Interviewer: The target is an anti-sigma factor antagonist from Alphaproteobacteria.

Target sequence: MEYQVDVKEDVFEAKLSEKITFSDLDGFREMVKRMVASHSENNIVDLSAVEFIDSAGLGMLLLARDEISKTSANLTLRSPQGQVKRMFSVARFDQMFEIDNS

Starting minibinder: MSRAEEFEARRNRLVRRFHRGMRAAFRVFAETGSNAGLKREVDRVGEDYFRGLRELEREEAEDEAAQ

Co-folded model of the target and the binder:
């Protein structure tokens, strides 16, 4: 997993790429810590360049949701594609997250 | 309560269980540092969640077919 961060007034955007699996745990936790520390009102995880996610990756997204929910901020998952979109459908993630399919 | 509301409530319970299970797995990892242990627990929690969803969807389909 690689990620790029863009922070603008009240918006923290992290664009992820490659894969989100168990081996990415440390990098993912660091990203969430940066997101919380930014105190941004709106937090976006852009998944448009992510090719694969497994159940561990889904769990890590839920932990991010939990961490952000301790603040007054929002979390949005943006543009899941291919296998990630299919995994979100199977796991009913549309009922657990705000998902922007633009 | 409608059938749709009953199925939705069950789905929400599965989501909460998945969330709690993941939190518990990572909490134990913070104490033990065991990557193998964390992977085993995360995989178990994920499989339980997907199994529960498949069972729920099967019941929804059976309920619709009985109408």
């Amino acid at each position: 997993m690689e990620y790029q961060v863009d922070v603008k007034e009240d918006v923290f955007e992290a664009k992820l790429s490659e894969k989100i699996t168990f081996s990415d745990l440390d990098g993912f936790r660091e990203m969430v810590k940066r997101m919380v520390a930014s105190h941004s009102e709106n937090n976006i995880v852009d998944l448009s360049a992510v090719e694969f996610i497994d159940s561990a990756g889904l769990g890590m997204l839920l932990l991010a949701r939990d961490e952000i929910s301790k603040t007054s901020a929002n979390l949005t998952l943006r543009s899941p594609q291919g296998q990630v979109k299919r995994m979100f459908s199977v796991a009913r993630f549309d009922q657990m997250f705000e998902i922007d399919n633009s | 309560m409608s059938r749709a509301e009953e199925f939705e409530a069950r789905r929400n319970r599965l989501v909460r269980r998945f969330h709690r299970g993941m939190r518990a797995a990572f909490r134990v990892f913070a104490e033990t540092g065991s990557n193998a242990g964390l992977k085993r627990e995360v995989d178990r929690v994920g499989e339980d969640y997907f199994r529960g969803l498949r069972e729920l969807e099967r019941e929804e389909a059976e309920d619709e077919a009985a109408q």

Designer: Every structure and change in binding here is computed, not measured.

Interviewer: What would you expect F18I to do to binding strength, if anything?

Designer: Probably weaken it. Phe18, in the binder's first helix, rests against the target's Leu58 and Leu62. The isoleucine variant cannot be placed reliably, suggesting that a shorter, branched side chain fills this hydrophobic site poorly.

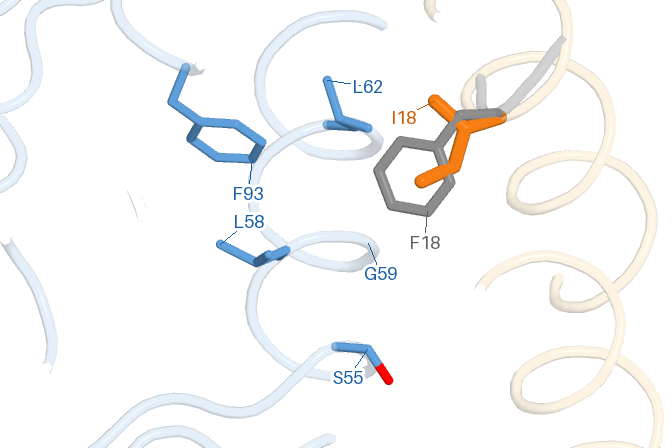
F18I overlaid on the earlier pose, with the old side chain gray, the new one orange, and target Ser55, Leu58, Gly59, Leu62 and Phe93 blue. Here and below, any dashes link polar atoms that lie close in one sampled model; the discussion ignores those that don't recur across predictions.

Interviewer: Rate N35K as positive, negative or null for predicted affinity.

Designer: Strongly positive, most likely. Asn35, in the binder's second helix, only grazes target Phe22. Lysine forms a salt bridge with target Asp26, and binder Leu38 gains contact with target Leu25, though neither is necessarily the cause. This variant becomes the template, the best design so far, on which further substitutions are made.

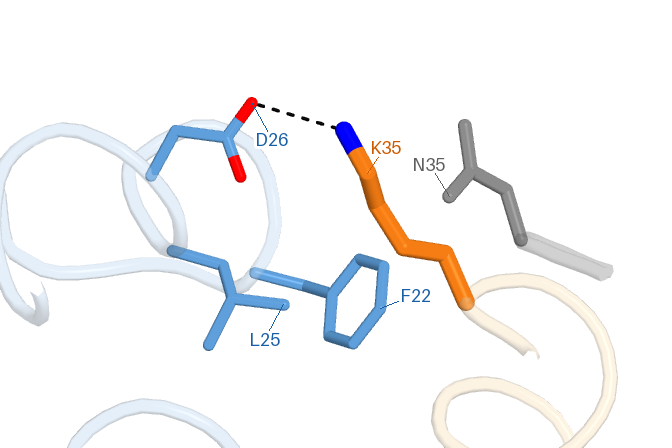
N35K beside target Phe22, Leu25 and Asp26.

Interviewer: Tag the prediction for F26Y: better, worse or tie.

Designer: Worse. The first helix's Phe26 nestles among target Leu25, Gly59, Met60 and Leu63. Tyrosine hydrogen-bonds to target Arg29 but keeps only Leu63 of those partners, apparently a poor trade for hydrophobic packing.

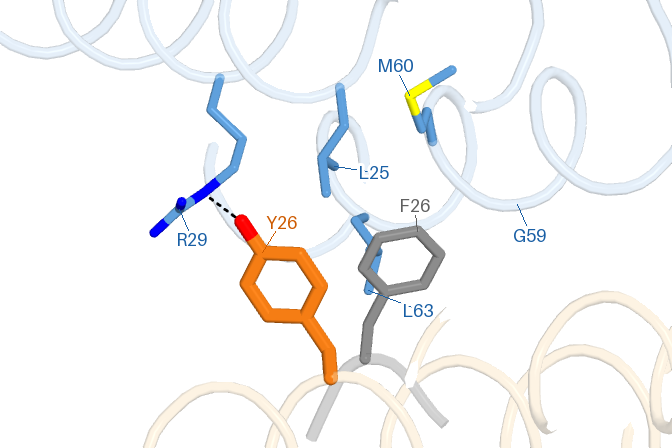
F26Y among target Leu25, Arg29, Gly59, Met60 and Leu63.

Interviewer: Does G46Y leave modelled binding better or worse than the template's?

Designer: Far worse. Gly46, in the second helix, just brushes target Ser55. Tyrosine reaches the target's Ser55, Leu58 and Met87, but binder Phe50 loses its contact with Met87. The ring may crowd a spot where glycine allows a close approach.

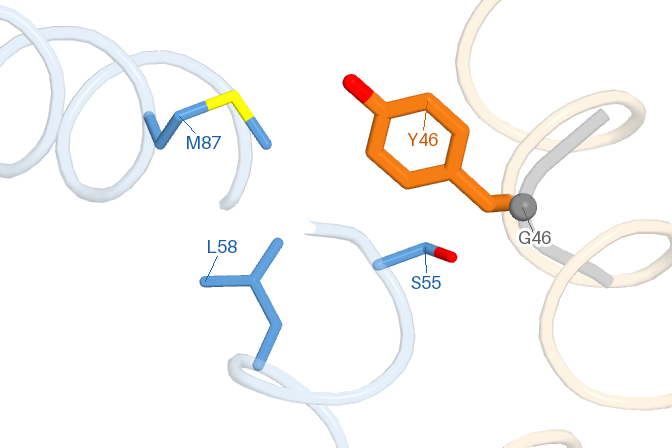
G46Y with target Ser55, Leu58 and Met87.

Interviewer: What happens to predicted binding when the binder carries L38R?

Designer: It deteriorates sharply. Leucine and arginine at this second-helix position both touch target Phe22 and Leu25, but arginine brings positive charge near target Arg29, and binder Phe29 loses Leu25. Repulsion and a charge on a greasy patch plausibly share the blame.

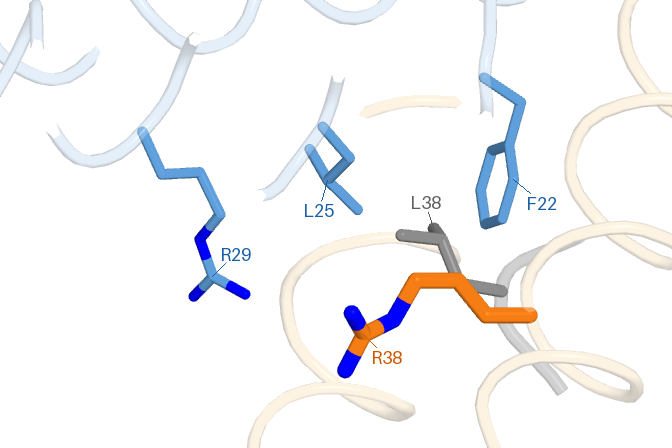
L38R near target Phe22, Leu25 and Arg29.

Interviewer: What does Y49F do to the computed strength of the complex?

Designer: Strengthens it greatly. The second helix's Tyr49 touches target Val90 and hydrogen-bonds to its backbone. Phenylalanine gives up that bond but covers both Val90 and neighbouring Ala91, while binder Leu53 also reaches Val90. This patch seems to prefer a nonpolar ring, with no hydroxyl to pull out of water. Y49F joins the template.

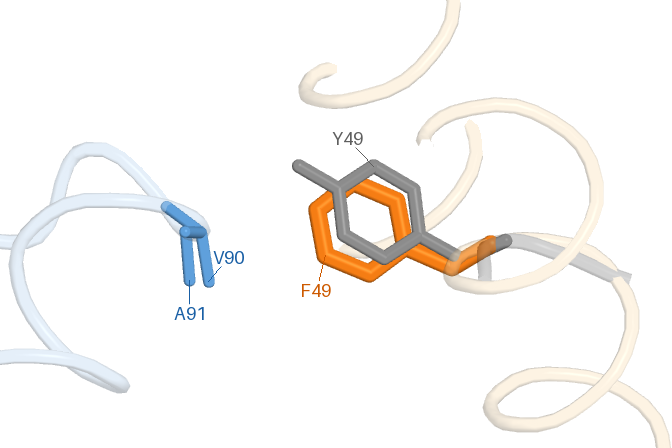
Y49F beside target Val90 and Ala91.

Interviewer: What would you expect V28R to do to binding?

Designer: Probably nothing. Neither side chain at this first-helix position makes lasting contact with the target, so solvent can presumably accommodate the charge. Binder Phe50 and Leu53 slip off target Val90 without evident cost. The template keeps valine.

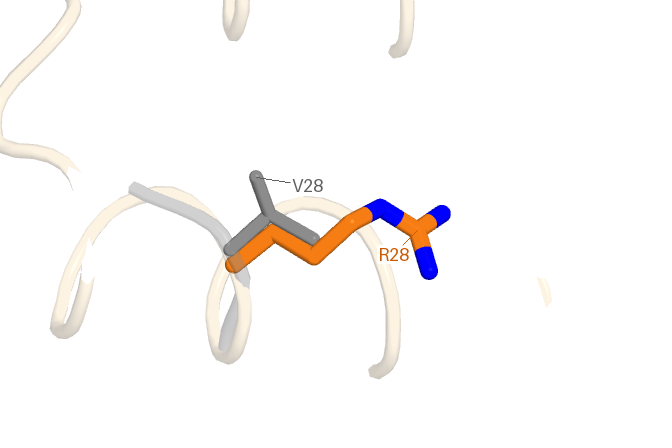
V28R, with no target residue near enough to draw.

Interviewer: Is E8R positive, negative or null for predicted affinity?

Designer: Null, most likely. Glu8, in the first helix, forms a salt bridge with target Arg92, whereas arginine finds no steady partner. Binder Leu53 also leaves target Val90. The bridge looks dispensable, as charge pairs in water often are, but Glu8 stays.

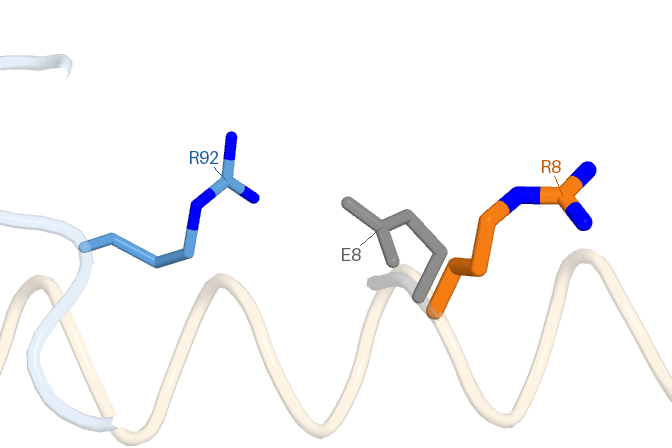
E8R with target Arg92.

Interviewer: Is F18Y+K39M predicted to be better, worse or a tie?

Designer: Much worse. Binder Tyr18 still touches target Leu58 and adds a hydrogen bond to the target backbone at Ser55. In the second helix, Met39 leans on target Phe22 as lysine does. Burying a hydroxyl may be costly, but this trial cannot separate the two substitutions.

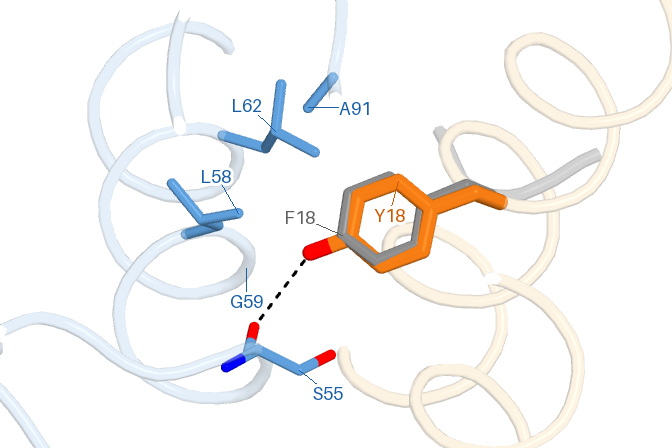
F18Y among target Ser55, Leu58, Gly59, Leu62 and Ala91.

Interviewer: Does R23S leave binding better or worse than the template's?

Designer: Neither; predicted binding looks about equal. The first helix's Arg23 lies against target Asp66 in a salt bridge, while serine hardly reaches it. This charge pair also appears to contribute little. The template is unchanged.

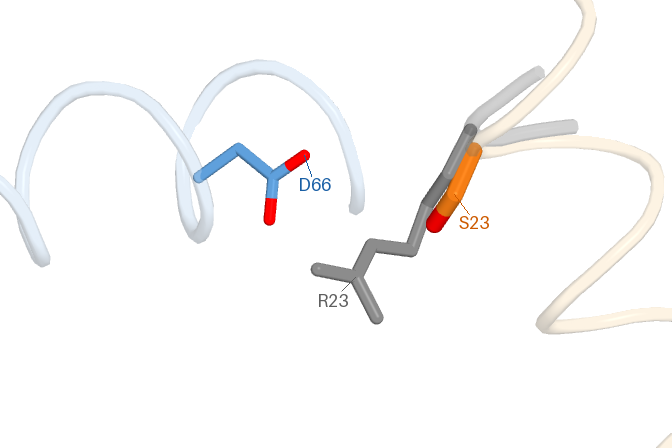
R23S with target Asp66.

Interviewer: What happens to binding with H19L+V42I?

Designer: It is predicted to deteriorate badly. His19, in the first helix, touches target Met96 and hydrogen-bonds to the backbone of target Ala91. Leucine keeps Met96 and adds target Leu62 but cannot make that bond. In the second helix, Ile42 meets target Phe22 and Ala56 just as valine does. The lost bond or the extra bulk could be responsible; neither is isolated.

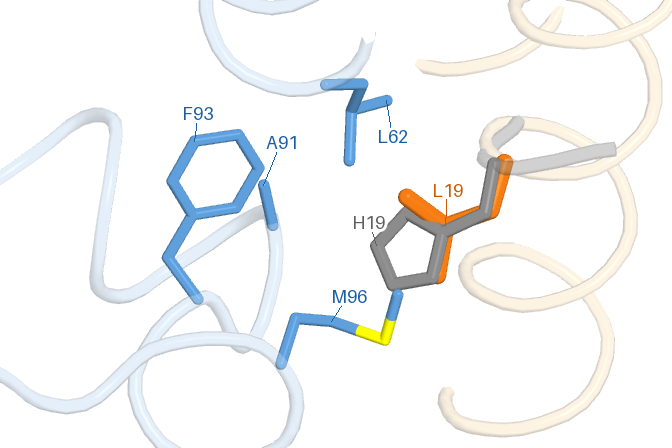
H19L near target Leu62, Ala91, Phe93 and Met96.

Interviewer: What does F26W do to the strength of the modelled complex?

Designer: Weakens it. Tryptophan retains target Leu25, Gly59, Met60 and Leu63 and adds a hydrogen bond to Gly59's backbone, but binder Phe29 loses Leu25. Taken with the tyrosine result, this suggests a site suited to phenylalanine, where a larger ring costs more than a hydrogen bond repays.

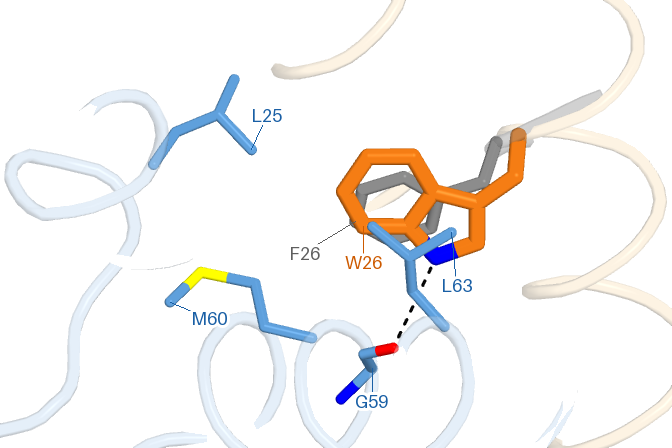
F26W among target Leu25, Gly59, Met60 and Leu63.

Interviewer: What would you expect V15A+L56V to do to binding?

Designer: Probably strengthen it. Position 15, in the first helix, touches target Arg92 before and after, while position 56, in the second, has no steady contact either way. Binder Phe18 gains target Ser55, though binder Arg11 and Phe50 lose target Arg92 and Val90 respectively. Alanine may let the helix settle differently, but the credit belongs to the pair, and both enter the template.

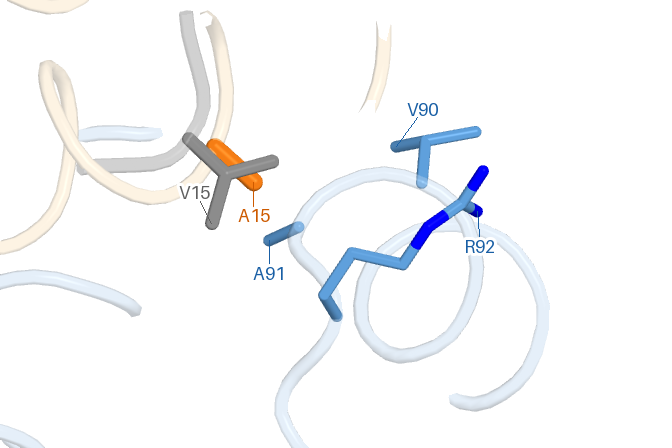
V15A beside target Val90, Ala91 and Arg92.

Interviewer: Rate K35E for predicted affinity: positive, negative or null.

Designer: Null, most likely. Glutamate gives up the salt bridge to target Asp26, sits near that like charge and touches target Leu25. The bridge is therefore a poor explanation for the N35K gain. Perhaps replacing asparagine is what counts, since lysine and glutamate both suit a helix better. The template keeps lysine.

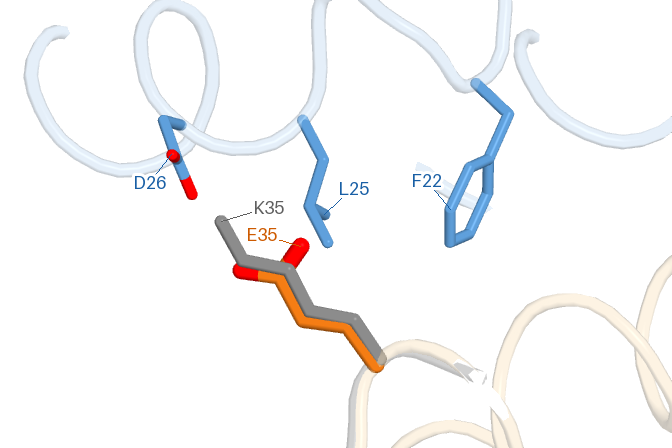
K35E near target Phe22, Leu25 and Asp26.

Interviewer: Tag the prediction for H19R+K35L: better, worse or tie.

Designer: Tie. Binder Arg19 preserves histidine's contacts with target Met96 and the Ala91 backbone. It adds packing against target Leu62 and Phe93, plus hydrogen bonds to target Gln95 and the Arg92 backbone. Binder Leu35 loses the salt bridge, and packing thins at binder Met22, Leu38 and Val42. Gains and losses may cancel, or both substitutions may be neutral. Neither is kept.

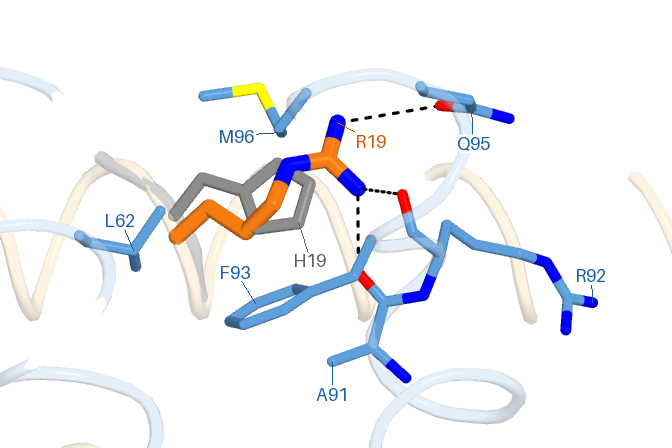
H19R among target Leu62, Ala91, Arg92, Phe93, Gln95 and Met96.

Interviewer: Does A15Y leave computed binding better or worse than the template's?

Designer: Far worse. Tyrosine touches target Arg92, as alanine does, and hydrogen-bonds to it. However, binder Phe18 loses target Ser55, and binder His19 loses its bond to the target backbone at Ala91. Bulk here seems to dislodge nearby contacts, consistent with the smaller alanine and valine faring better.

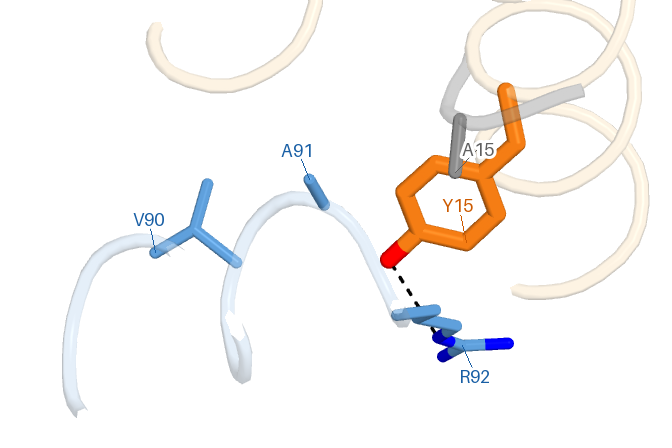
A15Y beside target Val90, Ala91 and Arg92.

Interviewer: What happens to predicted binding when the binder carries M22Y?

Designer: It falls steeply. The first helix's Met22 lies across target Ser55, Gly59 and Leu62. Tyrosine hydrogen-bonds to target Ser55 and Ala56 but abandons Leu62, and binder Phe18 loses Ser55. Flexible methionine probably follows this helical surface better than a rigid ring can.

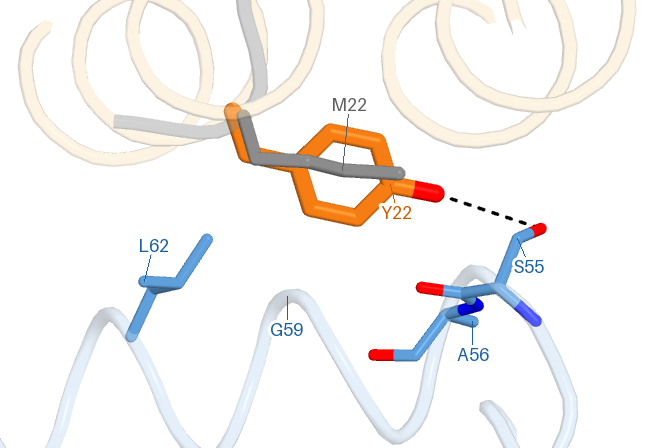
M22Y with target Ser55, Ala56, Gly59 and Leu62.

Interviewer: What does F29Y do to the predicted strength of the complex?

Designer: Nothing notable. Either ring at this first-helix position rests on target Leu25 and Arg29, and tyrosine adds a hydrogen bond to that arginine. Binder Lys35 gains target Leu25, while binder Val42 loses target Ala56. The new bond may merely replace one to water. Phenylalanine stays.

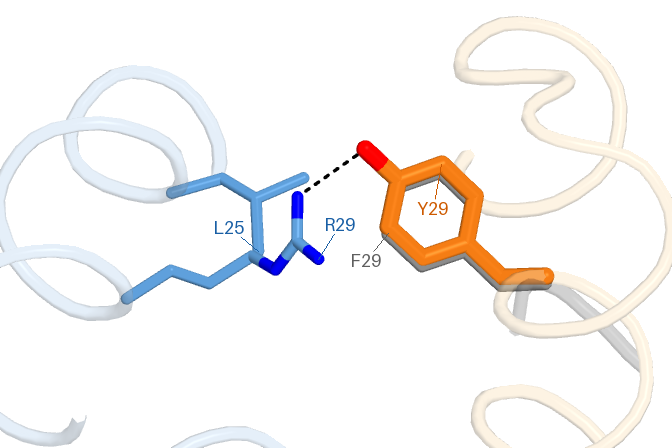
F29Y beside target Leu25 and Arg29.

Interviewer: Which design ranks highest overall?

Designer: The one carrying N35K+Y49F+V15A+L56V, predicted to bind far better than the start, with a confidently modelled interface.

Its sequence: MSRAEEFEARRNRLARRFHRGMRAAFRVFAETGSKAGLKREVDRVGEDFFRGLREVEREEAEDEAAQ

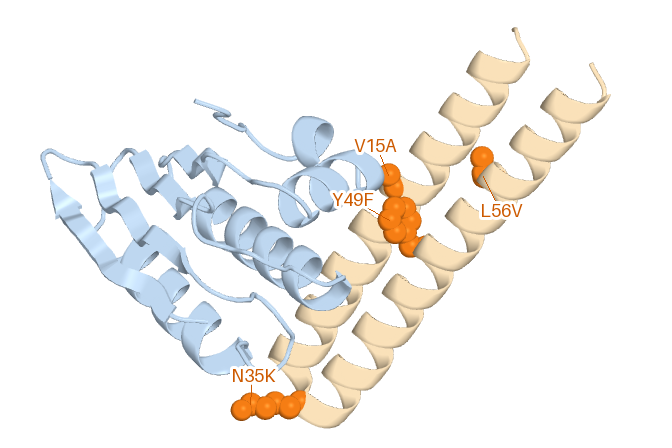
The whole final complex, with the target pale blue, the binder pale orange and the side chains from V15A, N35K, Y49F and L56V as orange spheres.

Interviewer: What does this target want from a binder?

Designer: The predictions favor closely fitted hydrophobic side chains. On the binder's first helix, that means Phe18 against target Leu58, flexible Met22 across target Gly59 and Leu62, and Phe26 between target Leu25 and Leu63. On the second, it means Leu38 against target Phe22 and Leu25, and Phe49 over target Val90 and Ala91.

They also favor small residues at binder positions 15 and 46, probably a helix-friendly one at 35, and possibly a hydrogen-bond donor at 19 for the target's Ala91 backbone. The salt bridges from binder positions 8, 23 and 35 each look dispensable. The predictions argue against positive charge at 38, and against enlarging a well-fitted side chain for the sake of a hydrogen bond.